Designing a minibinder against a bacterial MaoC family dehydratase

Target sequence: MSENTPKTFADIDIGDDIGPVIQTVTSEIVQHYADVVRIGDRRFIDPGVAREKGFTQPIVPGPLSATLLSKLLIDHFPGWRLQTFQVSFRTPVRHGDTLNFWGNVTEKSGDEATHTAAIHCDVIVENQTGDRVIVGTATLGPRGQVSQ

Starting binder, 78 residues: MTLWEELKKLVDESFEKSKGAEVEVLSPSEIPDPDADGYLSITRDEDGFVVKINYRLGNLSPEEAIRHAIFIYLRAQA

Predicted complex (target, then binder):
Amino acid sequence: MSENTPKTFADIDIGDDIGPVIQTVTSEIVQHYADVVRIGDRRFIDPGVAREKGFTQPIVPGPLSATLLSKLLIDHFPGWRLQTFQVSFRTPVRHGDTLNFWGNVTEKSGDEATHTAAIHCDVIVENQTGDRVIVGTATLGPRGQVSQ
Amino acid sequence: MTLWEELKKLVDESFEKSKGAEVEVLSPSEIPDPDADGYLSITRDEDGFVVKINYRLGNLSPEEAIRHAIFIYLRAQA
């Protein structure tokens, strides 16, 4: 993975767009994710269990979609790290859905001199029919933190 | 070893180190967004992270919630 030049606090502006990034979430990705995080709820991988829960197809675990959304932020802000990440899951995502990940910078707070600099973002995930399946907010601070 | 096998190993190792992580399972009335079917909040502090979580479409155990948070955090640092 090549490293981008870190963005400085001064270079980031309120109103900056983040993304968009478009990705299809396949059954293969869901299977791998479920194995990695040891999901016990089989509605994500078993069509029979999904059907019992009222779905014709297995659904994508919300945290998997949230992971792709958080990666959007880190890719956009090299040199920064996620501090807070808060998301609401509004609409189920099915295997094979194509998701659009995007957001914008809403606020800058603190300053680098006191090691309190933070970037605030609104973030959104939309499916192929325009439903906002995830809405949320995040804050990022400079990588390396106030280390000690 | 595949990328996914490496990620699984890292998540398992990080989980063993994160047993001090705080997890709060929210009731449906505690979800800040009344239109949501689920909610996830992760905050990083000096001791690890605090996870608040609810999924109306399925229950997560505290251990599953921590693993989800670790995976999100690991991917956000890559």
């Amino acid at each position: 993975m090549s490293e981008n030049t870190p963005k400085t606090f001064a270079d980031i502006d309120i109103g900056d767009d983040i993304g968009p990034v478009i990705q299809t979430v396949t059954s293969e990705i869901v299977q791998h994710y479920a194995d990695v995080v040891r999901i016990g709820d089989r509605r994500f991988i078993d069509p029979g269990v999904a059907r019992e829960k009222g779905f014709t197809q297995p659904i994508v675990p919300g945290p998997l979609s949230a992971t792709l959304l958080s990666k959007l932020l880190i890719d956009h802000f090299p040199g920064w790290r996620l501090q807070t990440f808060q998301v609401s899951f509004r609409t189920p995502v099915r295997h094979g859905d194509t998701l659009n990940f995007w957001g914008n910078v809403t606020e800058k707070s603190g300053d680098e001199a006191t090691h309190t600099a933070a970037i605030h973002c609104d973030v959104i995930v939309e499916n192929q029919t325009g439903d906002r399946v995830i809405v949320g907010t995040a804050t990022l601070g400079p990588r390396g933190q106030v280390s000690q | 070893m595949t990328l996914w096998e490496e990620l699984k190993k890292l998540v398992d190792e990080s989980f063993e180190k994160s047993k001090g992580a705080e997890v709060e399972v929210l009731s449906p009335s505690e979800i800040p967004d009344p239109d949501a079917d689920g909610y996830l909040s992760i905050t990083r502090d000096e001791d690890g992270f605090v996870v608040k979580i609810n999924y109306r479409l399925g229950n997560l155990s505290p251990e599953e919630a921590i693993r989800h948070a670790i995976f999100i955090y690991l991917r956000a640092q890559a």

The site has two parts. The target's strand from Gln83 to Phe89 pairs with the binder's second strand through backbone hydrogen bonds. Beside it, the binder's two helices rest on a largely helical surface that includes target Tyr33, Val36, Val37 and Thr67, with charged Asp35 and Arg38 nearby.

All structures and binding outcomes here are computed, and none is measured. Every swap is in the binder, and each variant is compared with the baseline, the best design up to that point.

1. Q: Binder Tyr55, on the third strand, rests against target Pro63 and Phe89. Does Y55F retain less predicted affinity than the baseline? A: No, about the same. Phenylalanine keeps both contacts, suggesting that the hydroxyl adds little. The starting design remains the baseline.

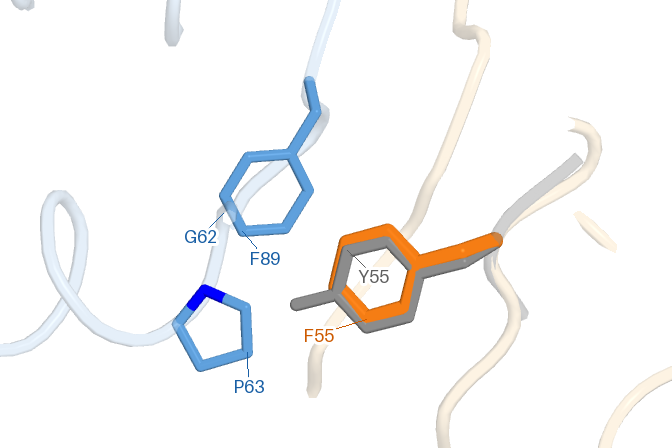
Y55F near target Pro63 and Phe89, with the old side chain gray, the new one orange and target residues blue. Only one of the repeated predictions is pictured each time, with dashes for its possible hydrogen bonds; the text follows the consensus of the predictions, so the two can differ.

2. Q: Binder Ala76, late in the second helix, touches target Ile74. If only improvements qualify, does A76P? A: It qualifies; predicted binding goes up, and the swap is kept. Proline makes no consistent target contact in this model, so contacts do not explain the gain. Its rigid ring may reshape the end of the helix.

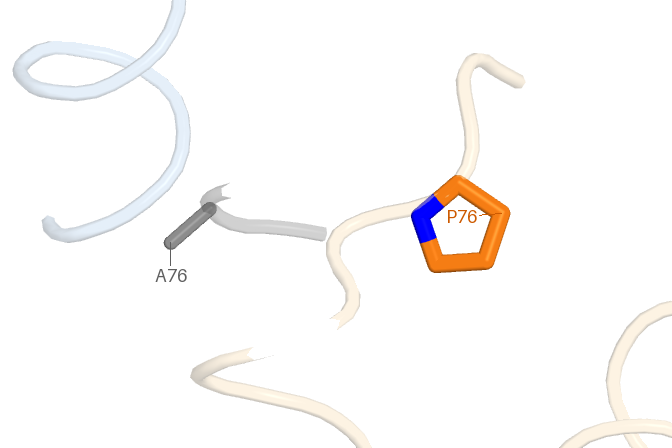
A76P, with the old binder laid onto the new pose and no target residue close enough to draw.

3. Q: Binder Asp12 forms a salt bridge with target Arg38, and binder Tyr39 lies against target Val87. Is predicted binding better after D12E+Y39A, or not? A: Not. It is far worse, and the pair is dropped. Glutamate keeps the bridge, but alanine only grazes the target strand, and binder Asp33 loses its hold on target Ser88. The missing ring is the likelier cause, though neither swap is tested alone.

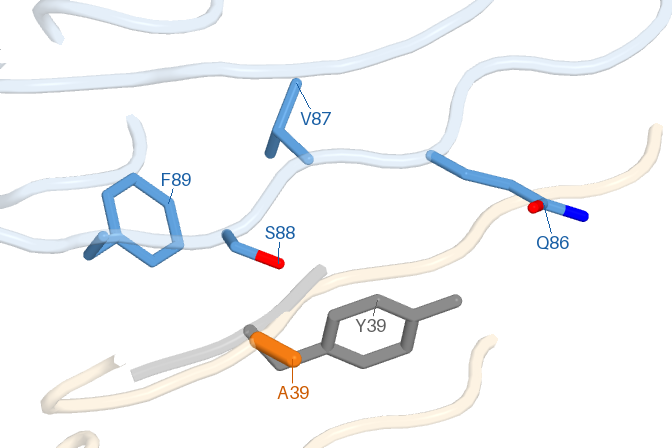
Y39A beside target Gln86, Val87, Ser88 and Phe89.

4. Q: Binder Arg56 has no regular target partner, while binder Arg75 leans on target Lys71 and Ile74. Is R56D+R75Y a gain, a loss or a wash? A: A predicted gain, and both swaps join the baseline. Asp56 forms a salt bridge with target Arg43, Tyr75 lies against target Thr67 and Lys71, and binder Pro76 now reaches target Ser70. Removing positive charge near the target's basic residues plausibly helps, but the credit cannot be divided.

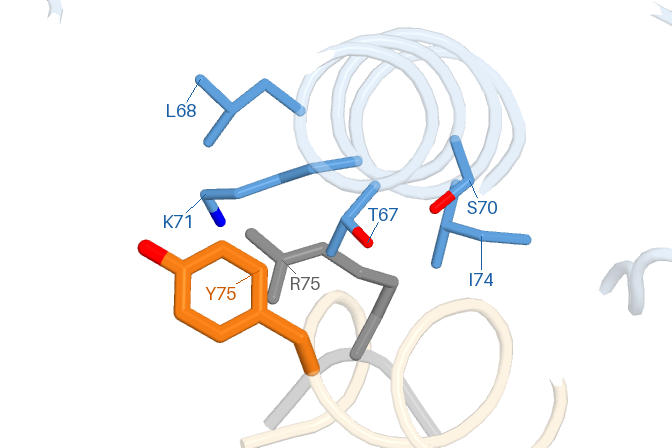
R75Y among target Thr67, Ser70, Lys71 and Ile74.

5. Q: Binder Arg44, on the pairing strand, makes a backbone hydrogen bond with target Gln83. Could R44Y cost the binder some grip? A: No, the modelled grip tightens, and the swap is carried forward. Tyrosine keeps that bond and adds contact with target Leu82. Binder Asp45 and Tyr73 both engage target Arg81, although Tyr73 gives up a hydrogen bond to target Gln83. A neutral ring probably suits this corner, which offers a greasy leucine and a positive charge.

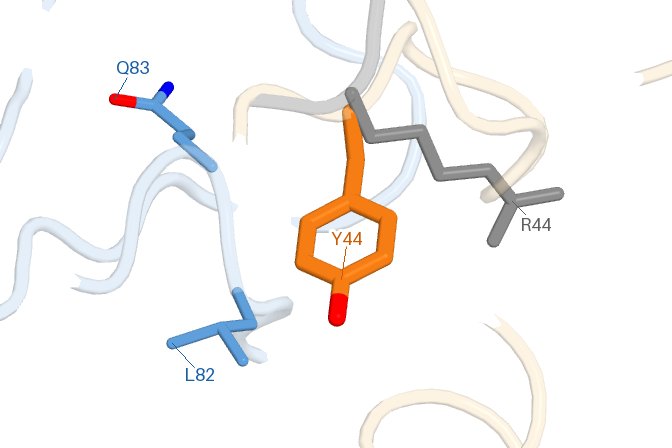
R44Y beside target Leu82 and Gln83.

6. Q: Binder Tyr39 sits against target Val87. Does predicted binding rise after Y39H? A: No, it stays about flat, and tyrosine remains. Histidine trades that packing for a hydrogen bond to the same valine's backbone, so a smaller, polar ring seems an adequate substitute.

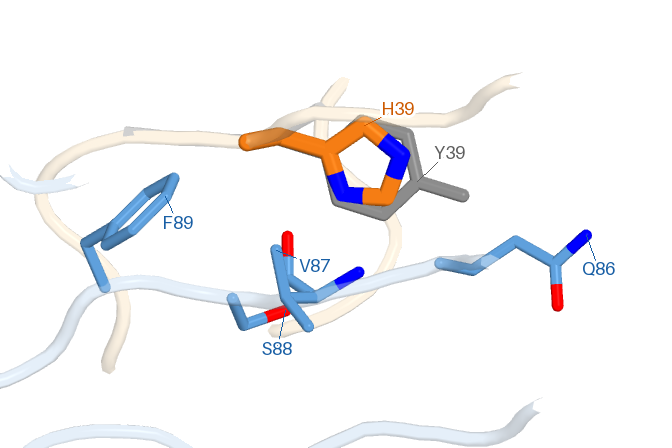
Y39H along the target strand from Gln86 to Phe89.

7. Q: Binder Lys8, in the first helix, touches target Asp35 and Val36, forms a salt bridge with the aspartate and lies near the like charge of target Arg38. Does K8R retain less predicted affinity? A: No, roughly the same, so the baseline stands. Arginine stays on Val36 and near Arg38 but loses the bridge, which therefore looks dispensable.

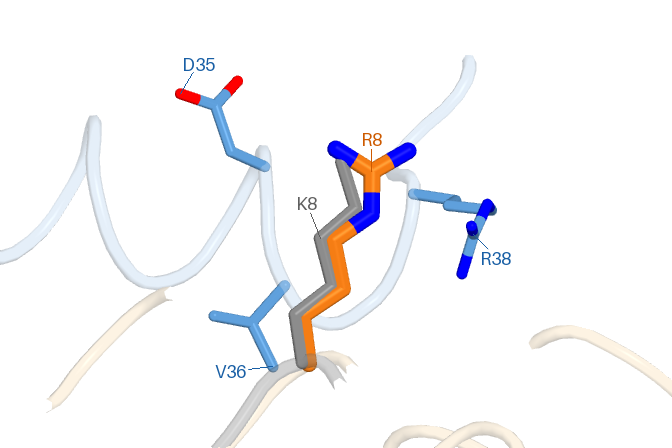
K8R near target Asp35, Val36 and Arg38.

8. Q: In the second helix, binder Glu64 hydrogen-bonds to the backbone of target Gly40, and binder Arg67 presses on target Val37 and the like-charged Arg38. Does E64Q+R67S qualify as an improvement? A: It doesn't; predicted binding is about level, and neither is kept. Glutamine finds no lasting partner, and serine only brushes Val37. Either the lost contacts matter little or relief from repulsion offsets them.

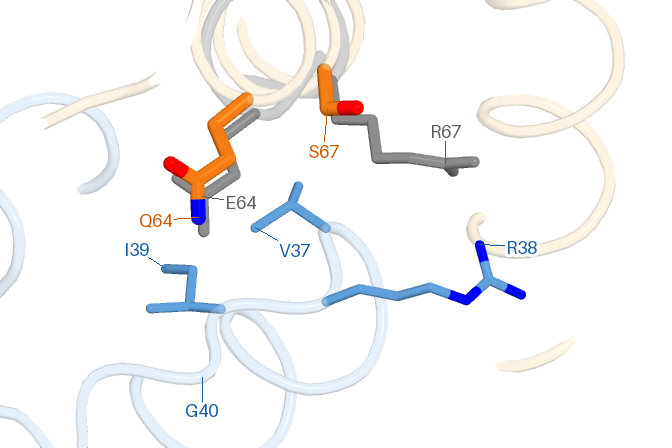
E64Q+R67S beside the target stretch from Val37 to Gly40.

9. Q: Binder Asp37 pairs through its backbone with target Phe89, and binder Tyr44 with target Gln83 while touching target Leu82. Is predicted binding better after D37E+Y44F, or not? A: Not better; it is essentially unchanged, and so is the baseline. These contacts all survive, and the longer glutamate also reaches target Arg90. Position 44 appears to work through its ring, with no need for the hydroxyl.

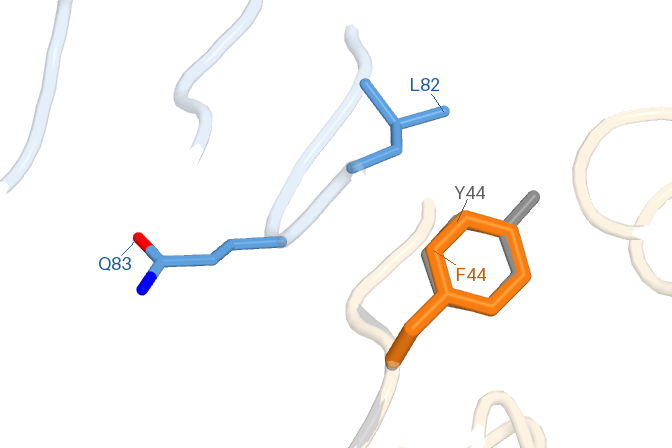
Y44F next to target Leu82 and Gln83.

10. Q: Binder Tyr39 contacts target Val87, while binder Ile72 nestles against target Ala66, Thr67 and Phe85. Is Y39V+I72T a gain, a loss or a wash? A: A predicted loss, so both are set aside. Valine touches target Ser88 in place of Val87, and binder Asp33 and Ala36 stop packing on that serine. Threonine gains a hydrogen bond to Thr67 but loses Ala66. Removing the ring, putting a polar group in a mostly greasy spot, or both could be responsible.

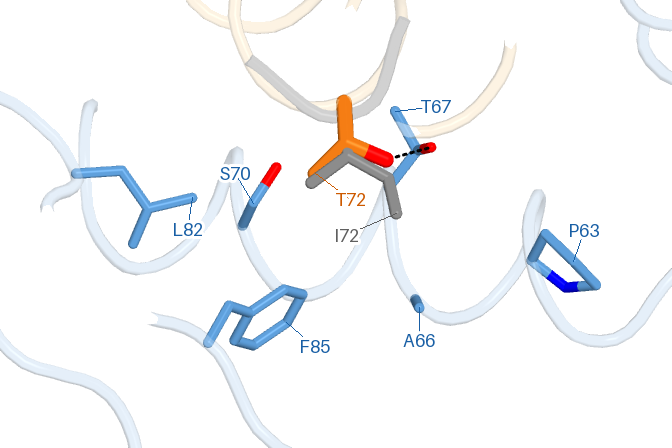
I72T among target Ala66, Thr67, Ser70 and Phe85.

11. Q: Binder Asp37 is backbone-bonded to target Phe89, and binder Tyr39 rests on target Val87. Could D37E+Y39F cost some grip? A: No, the modelled grip stays much as before, and the baseline holds. Glutamate keeps the bond and again touches target Arg90, while phenylalanine covers target Gln86 and Val87. This result fits a preference for a ring at 39.

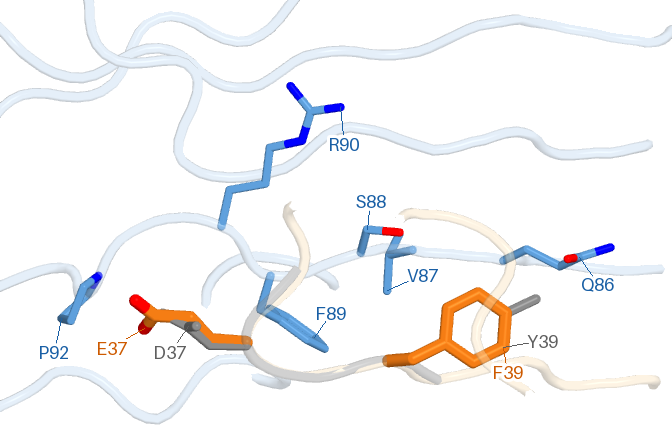
D37E+Y39F beside target Gln86, Val87, Phe89 and Arg90.

12. Q: Binder Leu7 just grazes target Val36, and binder Lys8 touches that valine and bridges to target Asp35. Does predicted binding rise after L7K+K8F? A: No, it falls, and the pair is discarded. Lys7 has no stable target contact, and Phe8 touches Asp35 and Val36 without a bridge. Since K8R loses that bridge harmlessly, a likelier cause is disturbed packing along the helix: binder Trp4 leaves target Ile29, and binder Val11 leaves Val36. Either swap could be behind this.

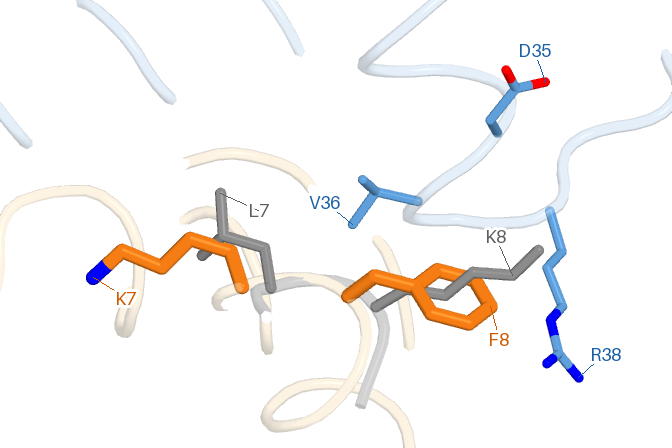
L7K+K8F near target Asp35, Val36 and Arg38.

13. Q: Binder Tyr73, in the second helix, lies against target Arg81 and Leu82. Does Y73F retain less predicted affinity? A: No, it retains about as much, and tyrosine stays. Both contacts persist, suggesting that the ring does the work.

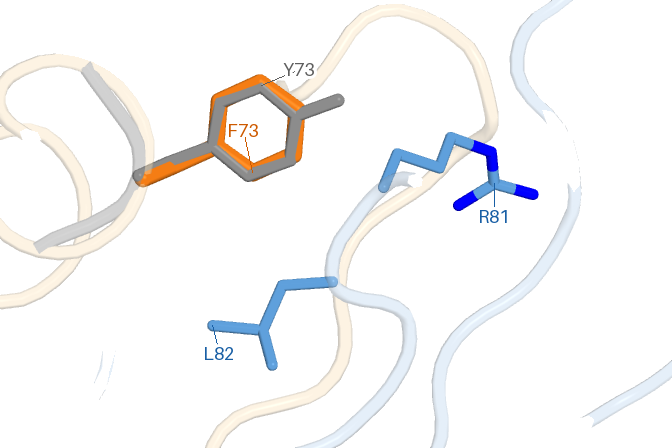
Y73F beside target Arg81 and Leu82.

14. Q: Binder Arg67 touches target Val37 and Arg38, putting two positive charges close together. Does R67Y qualify as an improvement? A: It doesn't; predicted binding is nearly flat, and the swap is not kept. Tyrosine preserves both contacts without the charge, though binder His68 slips off Val37. The repulsion here seems to cost little.

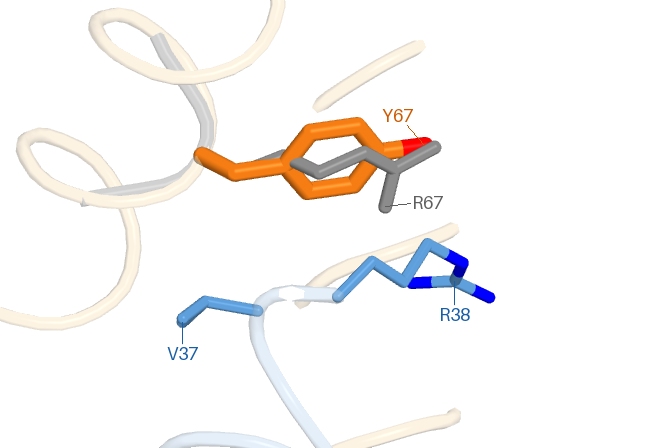
R67Y against target Val37 and Arg38.

15. Q: Binder Glu64 bonds to the backbone of target Gly40, and binder Phe71 sits among target Tyr33, Val36, Val37 and Thr67. Is predicted binding better after E64T+F71M, or not? A: Not better; it is about equal, leaving the baseline in place. Threonine loses the bond and only skims target Val37 and Arg38. Methionine keeps the old contacts except Thr67, and binder Tyr75 picks up target Leu68. A flexible hydrophobic chain can apparently fill this patch too.

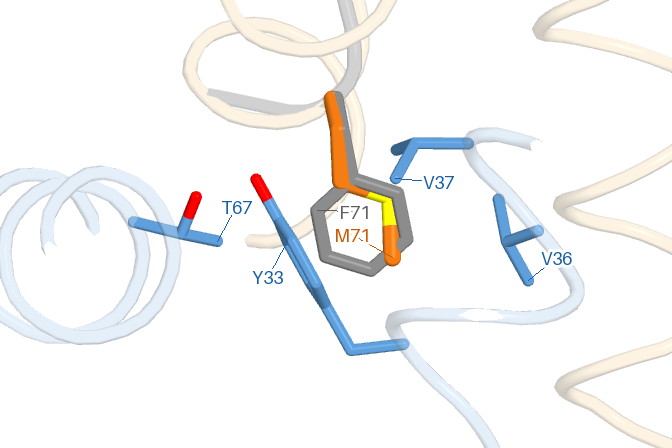
F71M among target Tyr33, Val36, Val37 and Thr67.

16. Q: Binder Trp4, early in the first helix, rests on target Ile29 and His32. Is W4Y a gain, a loss or a wash? A: A predicted wash, so tryptophan stays. Tyrosine keeps His32 and exchanges Ile29 for target Val36, apparently an even trade.

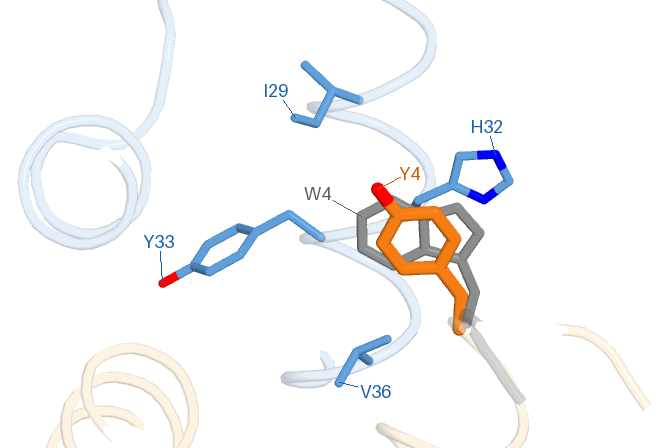
W4Y near target Ile29, His32 and Val36.

The best design is variant 5, carrying R44Y+R56D+R75Y+A76P. Its predicted binding is far better than the starting binder's, and its interface is modelled with confidence.

Final sequence: MTLWEELKKLVDESFEKSKGAEVEVLSPSEIPDPDADGYLSITYDEDGFVVKINYDLGNLSPEEAIRHAIFIYLYPQA

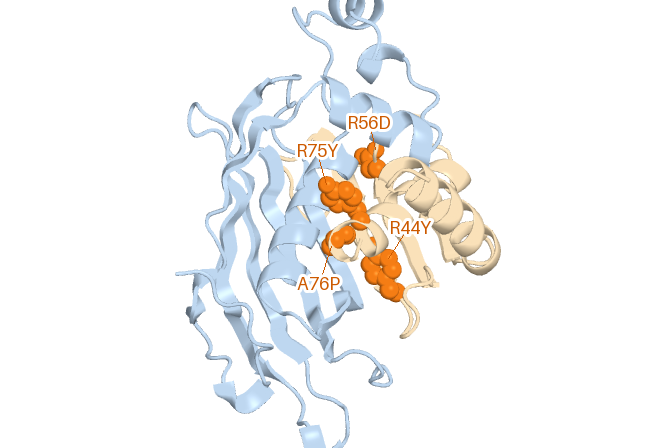
The final complex, with the target pale blue, the binder pale orange and side chains that differ from the start as orange spheres.

What does this target want from a binder? The predictions favor a paired strand, with binder positions 37, 38, 40, 42 and 44 backbone-bonded to the target between Gln83 and Phe89. Along it they favor a ring at 39 (tyrosine, phenylalanine or histidine) and an aromatic at 44, against target Leu82.

On the helices, they favor large hydrophobic side chains at binder 4, 71 and 73, isoleucine at 72 and proline at 76. Tyr75 and Asp56 are favored as a pair, although Asp56's salt bridge is absent from the final model. Binder Asp12 and Asp33 meet target Arg38 and Arg90, and binder His68 hydrogen-bonds to target Tyr33, though no swap tests whether these bonds are needed. Binder positions 64 and 67 look tolerant.

The predictions argue against arginine at binder 44, where an aromatic does better. They also counsel avoiding small side chains at 39, threonine at 72, and lysine at 7 with phenylalanine at 8, with the caution that each of these losses comes from a double swap.